Researcher: A tyrosine in one of the target's loops marks the site where this antibody Fv sits. The target is a PAS domain S-box protein from Niallia circulans, possibly just one domain of it.

Target: MNVNDTPSLDFFRILVEHVSDWIWQLNEHWQFTYSNSIVEEILGYSSAEILGQSLFSYIKADEIPTLKTKLSTAKENNKTLYNMDFTMIHRNGYDVLIETNAKPIINSQNIAIGYSGINRDITLWKKNQERATITRYN

Starting Fv: VH: DVQLQESGPGLVKPSQSLSLTCSVTGYSINSYVYWSWIRQFPGNKLEWMGYINVNDVTSFNPSLKSRFSITRDTSKNQFFLKLNSVTTEDTATYYCTRGGLDDDAMGFWGQGTSVTVSS VL: DIQLTQTTSSLSASLGDRVTISCRASQDNNAIYNWYQQKPDGTVKLLIYYTTFLESGVPSRFTASGSGRDYSLAISNLEQEDIATYFCQQKFPPLSTFGGGTKLEIK

Predicted starting complex, target first:
């Protein structure tokens, strides 16, 4: 990269595609409009496969009612999603614990028209925390 | 308000290609939902055939993928099925469907079009 | 691919009864289950999505439940309009699999 050049759109795309976190964007109907390639490492689906799909297609079924309520309330109030946990389902059928941080995409009328954010796979961290708790207090 | 209508020939000869059209009114097919073809065999068994999404990415039932394609024409608000090398086993009622805006269920179905494969 | 079995292909019941239609998956893959009603004229309507959510305009006498491999649709206070074939569907992106259907007849 040239120190004196304005970064190109290709440069920003390359950076987003190489970060270790899953970066995504949802529209006002909770459908994926963007995802970097990290989703494949986390869920086993390519970014192309998830575009246009509802977020809720990948959520553990018993968590869907609570998550829909939380997201609808946040959108209505233009609220940031901060360290929000939920379970997604891998292509191979197993649970993946996700921590999300996301900001509303606000139009000129101060209305949230979607969200952009970052998901992190916290499955291993949560399992290690639970194991340590059980061991220390038996 | 959203309506889907299948159209195409009701009779196709074995070894020919089946082509069907789904005409959509009340909603743009240039959207972030999945557009699918479903068929129902004599005896009522339903089979998911495949979908096409906003980026023209397709996914097909493995039993069909070498014979089957889905395309769309956003200017006509239509999407299409093509099934090559048909046999009598492809005799079915064919439905087109749309997934929901914020869910993945097939909330919108066409009325279906009957296709017989016979010499 | 996952197979869905609706072991009862036909049910006969009386008006006002409660019936339960079963759907069993060949394996537990944490999938989402939907339920559809196909009327005798061939029209298909979504009843239940995300395993337990009632679609808009569907009477509350329709309920669904299940976990693991075993899922069911219950219909309370059967009415004449409930004469139909009922299908379960497993949605496990990008794939979709239907059960064989259960035909409900009213005596």
């Amino acid at each position: 990269m040239n120190v004196n050049d304005t970064p190109s759109l290709d440069f920003f795309r390359i950076l987003v595609e190489h970060v270790s976190d899953w970066i995504w964007q949802l529209n006002e109907h909770w459908q994926f409009t963007y995802s970097n390639s990290i989703v494949e490492e986390i869920l086993g689906y390519s970014s192309a496969e998830i575009l246009g799909q509802s977020l809720f297609s990948y959520i553990k079924a018993d968590e869907i009612p609570t998550l829909k309520t939380k997201l609808s309330t946040a959108k209505e109030n233009n609220k940031t999603l901060y360290n929000m946990d939920f379970t997604m389902i891998h292509r191979n059928g197993y649970d993946v614990l996700i921590e999300t941080n996301a900001k509303p995409i606000i139009n000129s009328q101060n209305i949230a028209i979607g969200y952009s954010g970052i998901n992190r796979d916290i499955t291993l961290w949560k399992k290690n925390q639970e194991r340590a708790t059980i061991t220390r207090y038996n | 308000d959203v309506q889907l209508q299948e159209s195409g020939p009701g009779l196709v000869k074995p070894s020919q290609s089946l082509s069907l059209t789904c005409s959509v009114t009340g909603y743009s097919i240039n959207s972030y939902v999945y557009w699918s073809w479903i068929r129902q065999f004599p005896g009522n068994k339903l089979e998911w055939m495949g979908y096409i999404n906003v980026n023209d990415v397709t996914s097909f039932n493995p039993s069909l993928k070498s014979r089957f394609s889905i395309t769309r024409d956003t200017s006509k608000n239509q999407f299409f099925l093509k099934l090559n090398s048909v046999t009598t086993e492809d005799t079915a009622t064919y439905y087109c469907t749309r997934g929901g805006l914020d869910d993945d269920a097939m909330g919108f179905w066409g009325q279906g079009t009957s296709v017989t494969v016979s010499s | 691919d996952i197979q869905l079995t609706q072991t009862t292909s036909s049910l006969s019941a009386s008006l006002g009864d409660r019936v339960t239609i079963s759907c069993r998956a060949s394996q537990d893959n944490n999938a989402i289950y939907n339920w559809y009603q196909q009327k005798p004229d061939g029209t298909v309507k979504l009843l239940i999505y995300y395993t337990t959510f009632l679609e808009s305009g569907v009477p509350s006498r329709f309920t669904a439940s299940g976990s693991g491999r075993d899922y069911s649709l219950a219909i309370s206070n059967l009415e004449q309009e409930d004469i139909a074939t009922y299908f379960c569907q497993q949605k496990f992106p990008p794939l979709s699999t239907f059960g064989g259907g259960t035909k409900l007849e009213i005596k």

Modeller: That is Tyr45. Numbering is sequential along each chain, with H: for heavy, L: for light and no prefix for the target. All structures and binding effects here are computed, not measured.

Researcher: The first step pairs H:G100I with L:F92Y. H:Gly100 grazes Gln31, while L:Phe92 rests on Ile89, Arg91 and Gly93. Is the pair deleterious to binding?

Modeller: Yes, severely, by prediction. No reliable pose emerges, so neither the branched isoleucine nor the added hydroxyl can be singled out. The starting design remains the baseline.

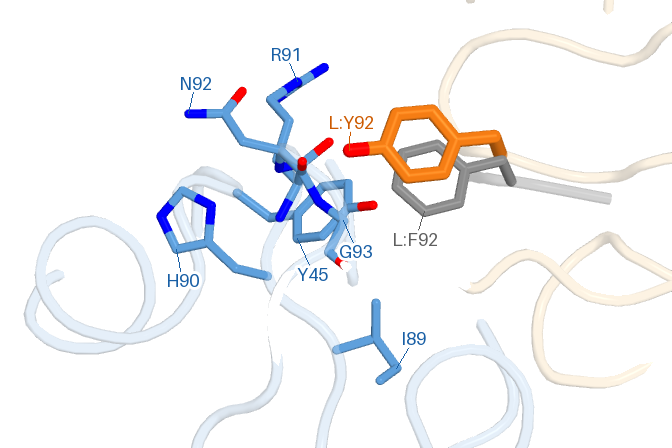
L:F92Y overlaid on the earlier pose near Ile89, Arg91 and Gly93, with the old side chain gray, the new one orange and target residues blue. Only one of the repeated predictions is pictured each time, with dashes for its possible hydrogen bonds; only those that persist from model to model count as bonds in the text.

Researcher: H:Tyr34 hydrogen-bonds to the Glu49 backbone and lies against Gly52 and Gln53; L:Asn29 brushes Ile89 and Gly93. With H:Y34G and L:N29F, would the complex be more or less stable?

Modeller: About equally stable in the model, so the baseline stays. Neither new residue keeps a steady contact, and H:Asp102 trades its Lys68 salt bridge for a hydrogen bond to His29. The tyrosine seems dispensable, unless these changes offset its loss.

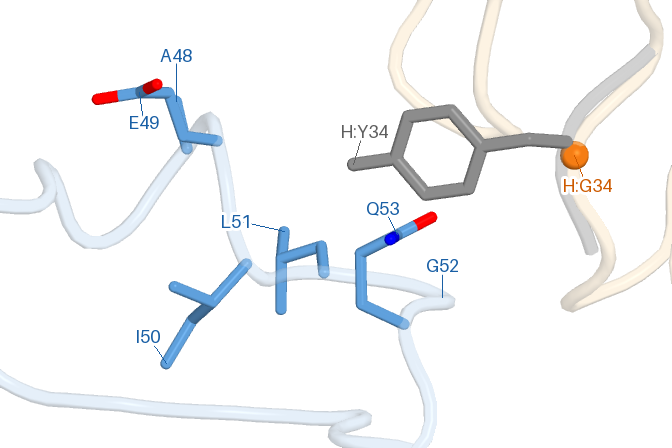
H:Y34G beside Glu49, Gly52 and Gln53.

Researcher: Should I expect L:N29H alone, at that same glancing contact, to leave binding intact or change it?

Modeller: Expect it intact, with no new baseline. Histidine only skims Ile89 and Gly93 too, suggesting a peripheral position.

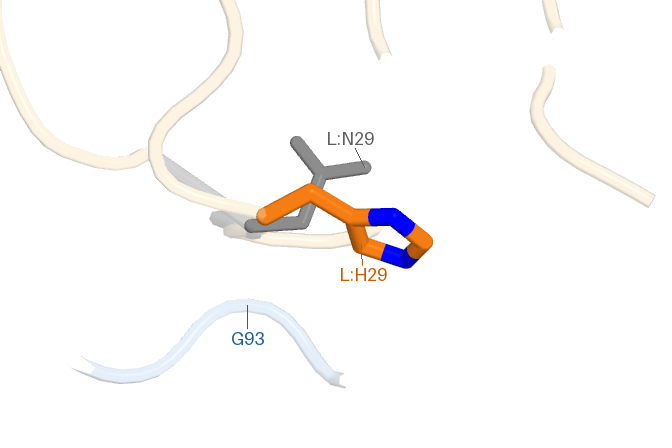
L:N29H near Gly93.

Researcher: H:Asn53 hydrogen-bonds to the Leu51 backbone, and L:Phe53 covers Ile64, Pro65 and Lys68. What consequence do H:N53D and L:F53Y have?

Modeller: Predicted binding becomes much weaker, and both are dropped. The pose shifts, the aspartate loses the bond, and the tyrosine retains only Pro65. Aspartate cannot donate a hydrogen to a backbone carbonyl, which may matter, though either mutation could be responsible.

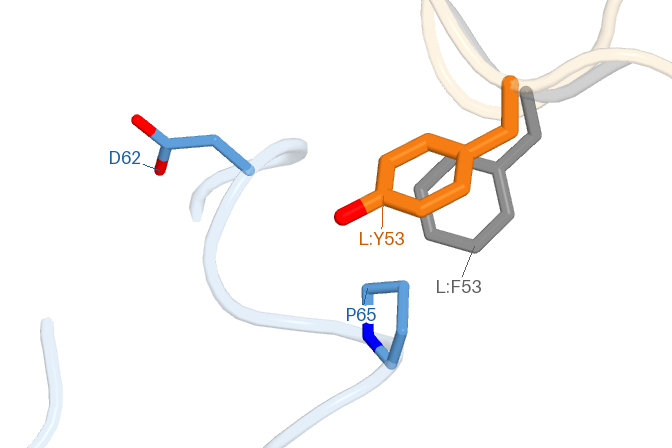
L:F53Y near Asp62 and Pro65, with the old binder overlaid on the new pose.

Researcher: L:Pro93 sits against Tyr45, Ser57 and Tyr58, its backbone hydrogen-bonded to Tyr45. Does L:P93V weaken or strengthen binding?

Modeller: It strengthens predicted binding and enters the baseline. Valine keeps the bond and both tyrosines, and contacts Gln53 instead of Ser57. A compact, branched hydrophobe probably fits these aromatic neighbours better than proline's ring.

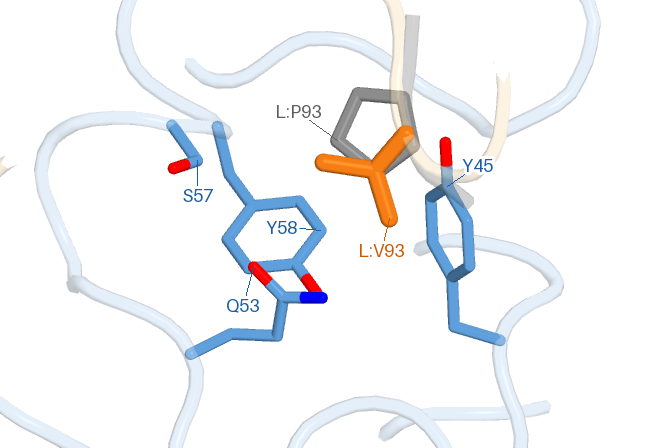
L:P93V among Tyr45, Gln53, Ser57 and Tyr58.

Researcher: H:Tyr32 now touches Asn27, His29 and Gln31. L:Tyr50 hydrogen-bonds to Ser54 and leans on Phe56 and Ile64. Are H:Y32H and L:Y50T deleterious?

Modeller: Yes, strongly so in the prediction, and neither is kept. Histidine preserves His29 and Gln31, but threonine scarcely reaches Ala61 and Ile64. Losing the ring over that hydrophobic patch is the likelier cost, although it isn't isolated.

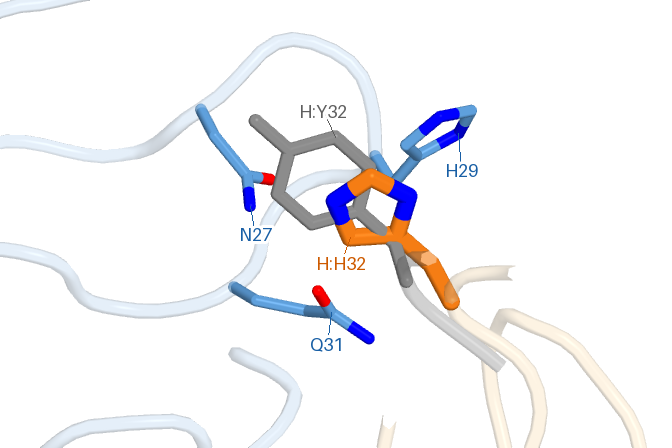
H:Y32H beside Asn27, His29 and Gln31.

Researcher: In this baseline, H:Tyr34 contacts Gln31 and bonds to the Gly52 and Ser54 backbones, while H:Gly100 has no steady partner. Would H:Y34I with H:G100D make the complex more or less stable?

Modeller: More stable, as modelled, and both carry forward. Isoleucine nestles against Gly52 and Gln53, while aspartate just grazes Gln31. The pose shifts, bringing H:Tyr32 onto Thr33 and Leu51 and bonding H:Asn53 to the Ala48 backbone. That reseating may explain the gain, which belongs to the pair.

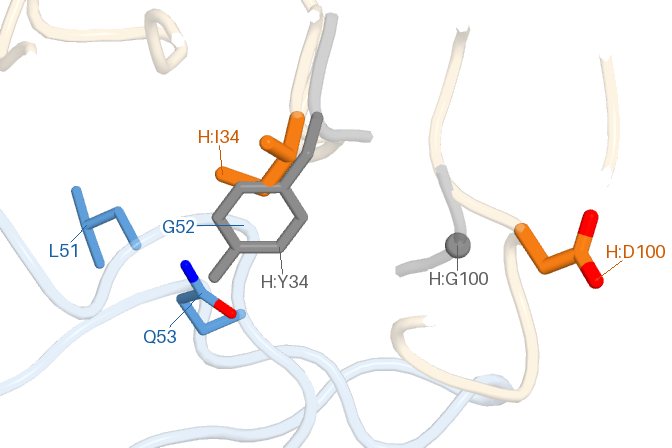
H:Y34I and H:G100D with Leu51, Gly52 and Gln53, the old binder overlaid on the new pose.

Researcher: L:Phe92 rests on Ile89 and Arg91. Should I expect L:F92T to leave binding intact or change it?

Modeller: Expect a change for the worse, so phenylalanine stays. Threonine makes no lasting contact, and neighbouring L:Val93 loses Gln53. It is probably too short and polar to cover Ile89.

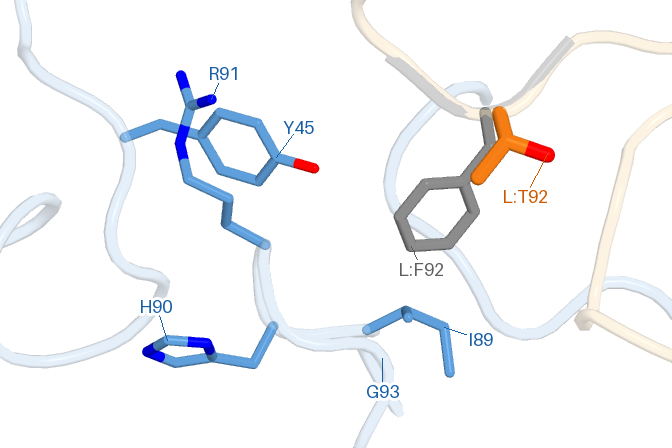
L:F92T near Ile89 and Arg91.

Researcher: H:Asp104 touches Ser54 and hydrogen-bonds to Ser57. What follows from H:D104T together with L:F92W, at that Ile89 contact?

Modeller: Computed binding becomes far weaker, and the baseline holds. Threonine keeps both serines and adds Gln53, but tryptophan leaves Ile89, only brushing Arg91, Asn92 and Gly93. The larger ring may fit poorly, though losing the aspartate's charge could also count.

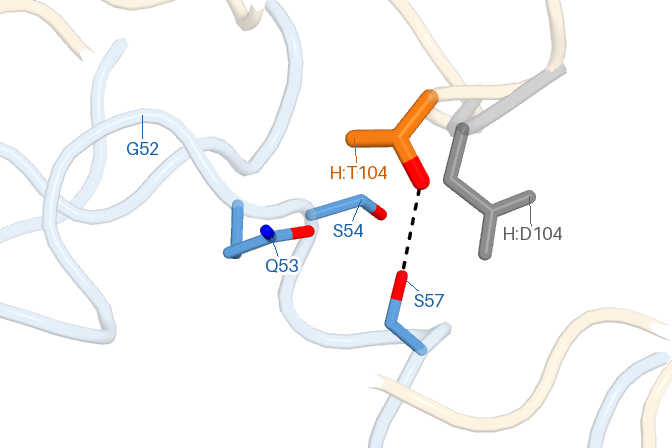
H:D104T beside Gln53, Ser54 and Ser57.

Researcher: L:Tyr50 bonds to Ser54 and contacts Phe56, Ile64 and Lys68; L:Val93 meets Tyr45, Gln53 and Tyr58. Do L:Y50F and L:V93F weaken or strengthen binding?

Modeller: They weaken it in the model and are set aside. L:Phe50 loses Ser54 and Lys68. L:Phe93 keeps valine's contacts and adds Glu49, but L:Lys91 loses its hydrogen bond to Gln53. The missing hydroxyl or crowding around Gln53 could be the cause.

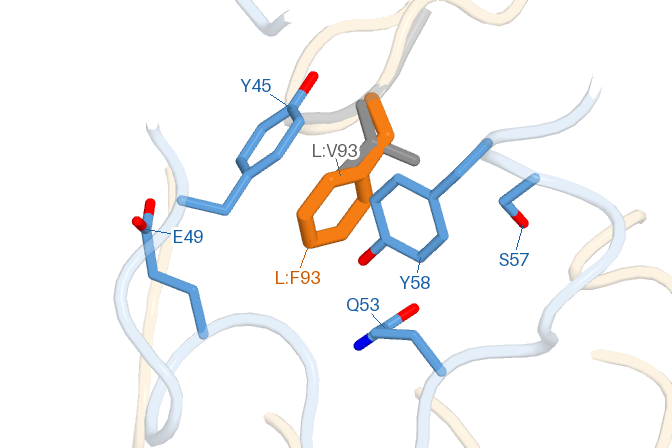
L:V93F among Tyr45, Glu49, Gln53 and Tyr58.

Researcher: H:Asn53 bonds to the Ala48 backbone. H:Leu101 lies against His29, its backbone bonded to Gln31. Are H:N53L and H:L101F deleterious?

Modeller: Yes, by prediction, so the baseline stands. The pose moves, and H:Phe101 leaves His29 to lie on Gln31, Gln53 and Ser54. H:Leu53 hardly reaches the target, and its side chain cannot hydrogen-bond, plausibly removing an anchor.

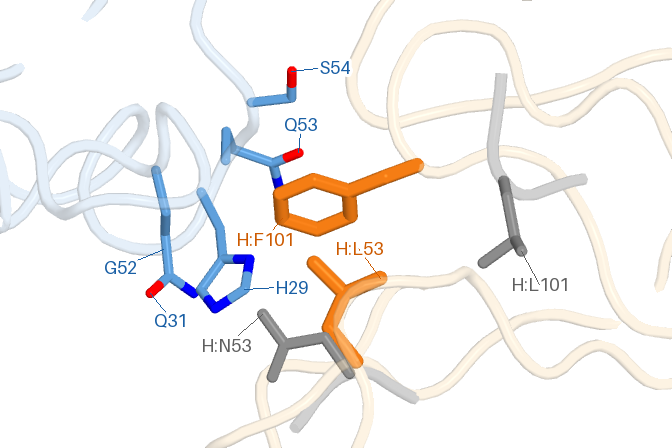
H:L101F and H:N53L near His29, Gln31 and Gln53, with the old binder overlaid on the new pose.

Researcher: If H:D104Q and L:F92T replaced the residues contacting the two serines and Ile89, would the complex be more or less stable?

Modeller: Much less stable, as computed; neither is adopted. Threonine again loses contact, and glutamine abandons Ser57 to bond with the Gly52 backbone. The drop exceeds that of L:F92T alone, suggesting that the shorter, charged aspartate suits this spot better.

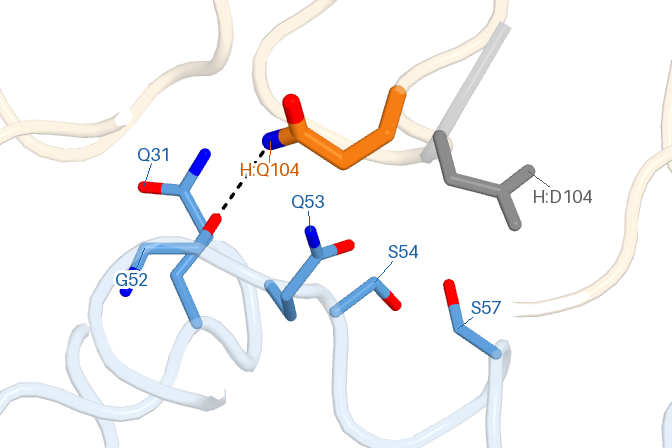
H:D104Q near Gly52, Ser54 and Ser57.

Researcher: H:Asn55 skims Ala48 and Leu51, and H:Ala105 has no steady contact. Should I expect H:N55A with H:A105G to leave binding intact or change it?

Modeller: Expect a change for the better; both join the baseline. Their own contacts stay the same and don't explain it. Elsewhere, the H:Asp102 backbone bonds to Lys68 and L:Lys91 to Ser57, while H:Leu101 loses its Gln31 bond. Smaller residues may let the loops settle differently.

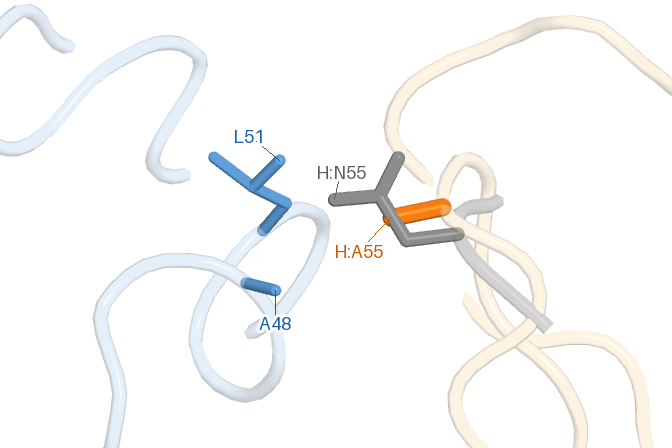
H:N55A beside Ala48 and Leu51.

Researcher: H:Asn53 now bonds to the backbones of both Ala48 and Leu51, and L:Asn30 touches Ile89. What consequence do H:N53F and L:N30I have?

Modeller: Predicted binding becomes far weaker, and both are discarded. There is no trustworthy pose to read contacts from. Phenylalanine cannot make the amide's bonds, but the isoleucine may share the blame.

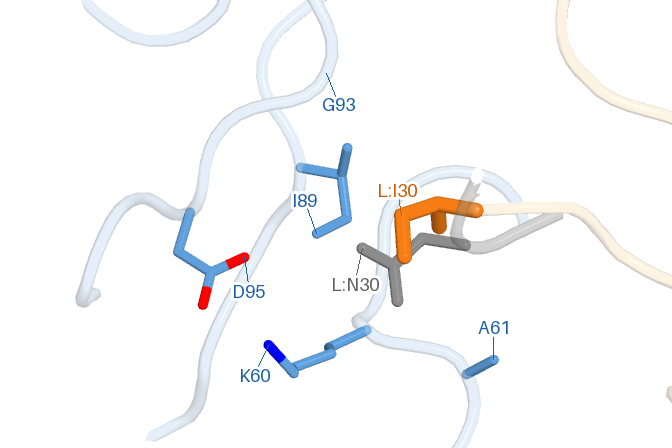
L:N30I overlaid on the earlier pose near Lys60, Ile89 and Asp95.

Researcher: Which design comes out best overall?

Modeller: The one carrying L:P93V, H:Y34I, H:G100D, H:N55A and H:A105G. It is predicted to bind far better than the start, with a confidently modelled interface.

Final Fv: VH: DVQLQESGPGLVKPSQSLSLTCSVTGYSINSYVIWSWIRQFPGNKLEWMGYINVADVTSFNPSLKSRFSITRDTSKNQFFLKLNSVTTEDTATYYCTRGDLDDDGMGFWGQGTSVTVSS VL: DIQLTQTTSSLSASLGDRVTISCRASQDNNAIYNWYQQKPDGTVKLLIYYTTFLESGVPSRFTASGSGRDYSLAISNLEQEDIATYFCQQKFVPLSTFGGGTKLEIK

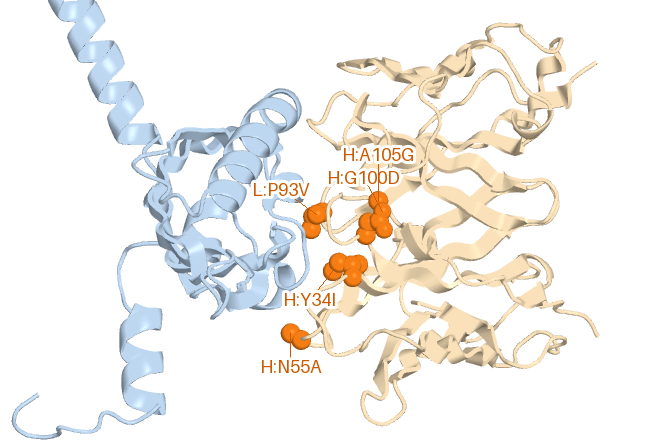
The final complex, with the target pale blue, the binder pale orange and the mutated side chains as orange spheres.

Researcher: What does this target want from a binder?

Modeller: The predictions favor hydrophobic side chains of the right size. The clearest cases are L:Val93 against Tyr45 and Tyr58, and L:Phe92 over Ile89. Evidence from paired mutations also supports H:Ile34 on Gly52 and Gln53, H:Leu101 on His29, and the rings of L:Tyr50 and L:Phe53 along the stretch from Phe56 to Lys68.

Among polar contacts, they favor H:Asn53's amide against the target backbone, H:Asp104 at Ser57, and L:Tyr50's hydroxyl at Ser54. Small residues suit H:55 and H:105 together, and L:29 appears tolerant. They argue against shrinking L:Phe92 and, less certainly, against enlarging it or L:Val93, or giving up those hydrogen bonds.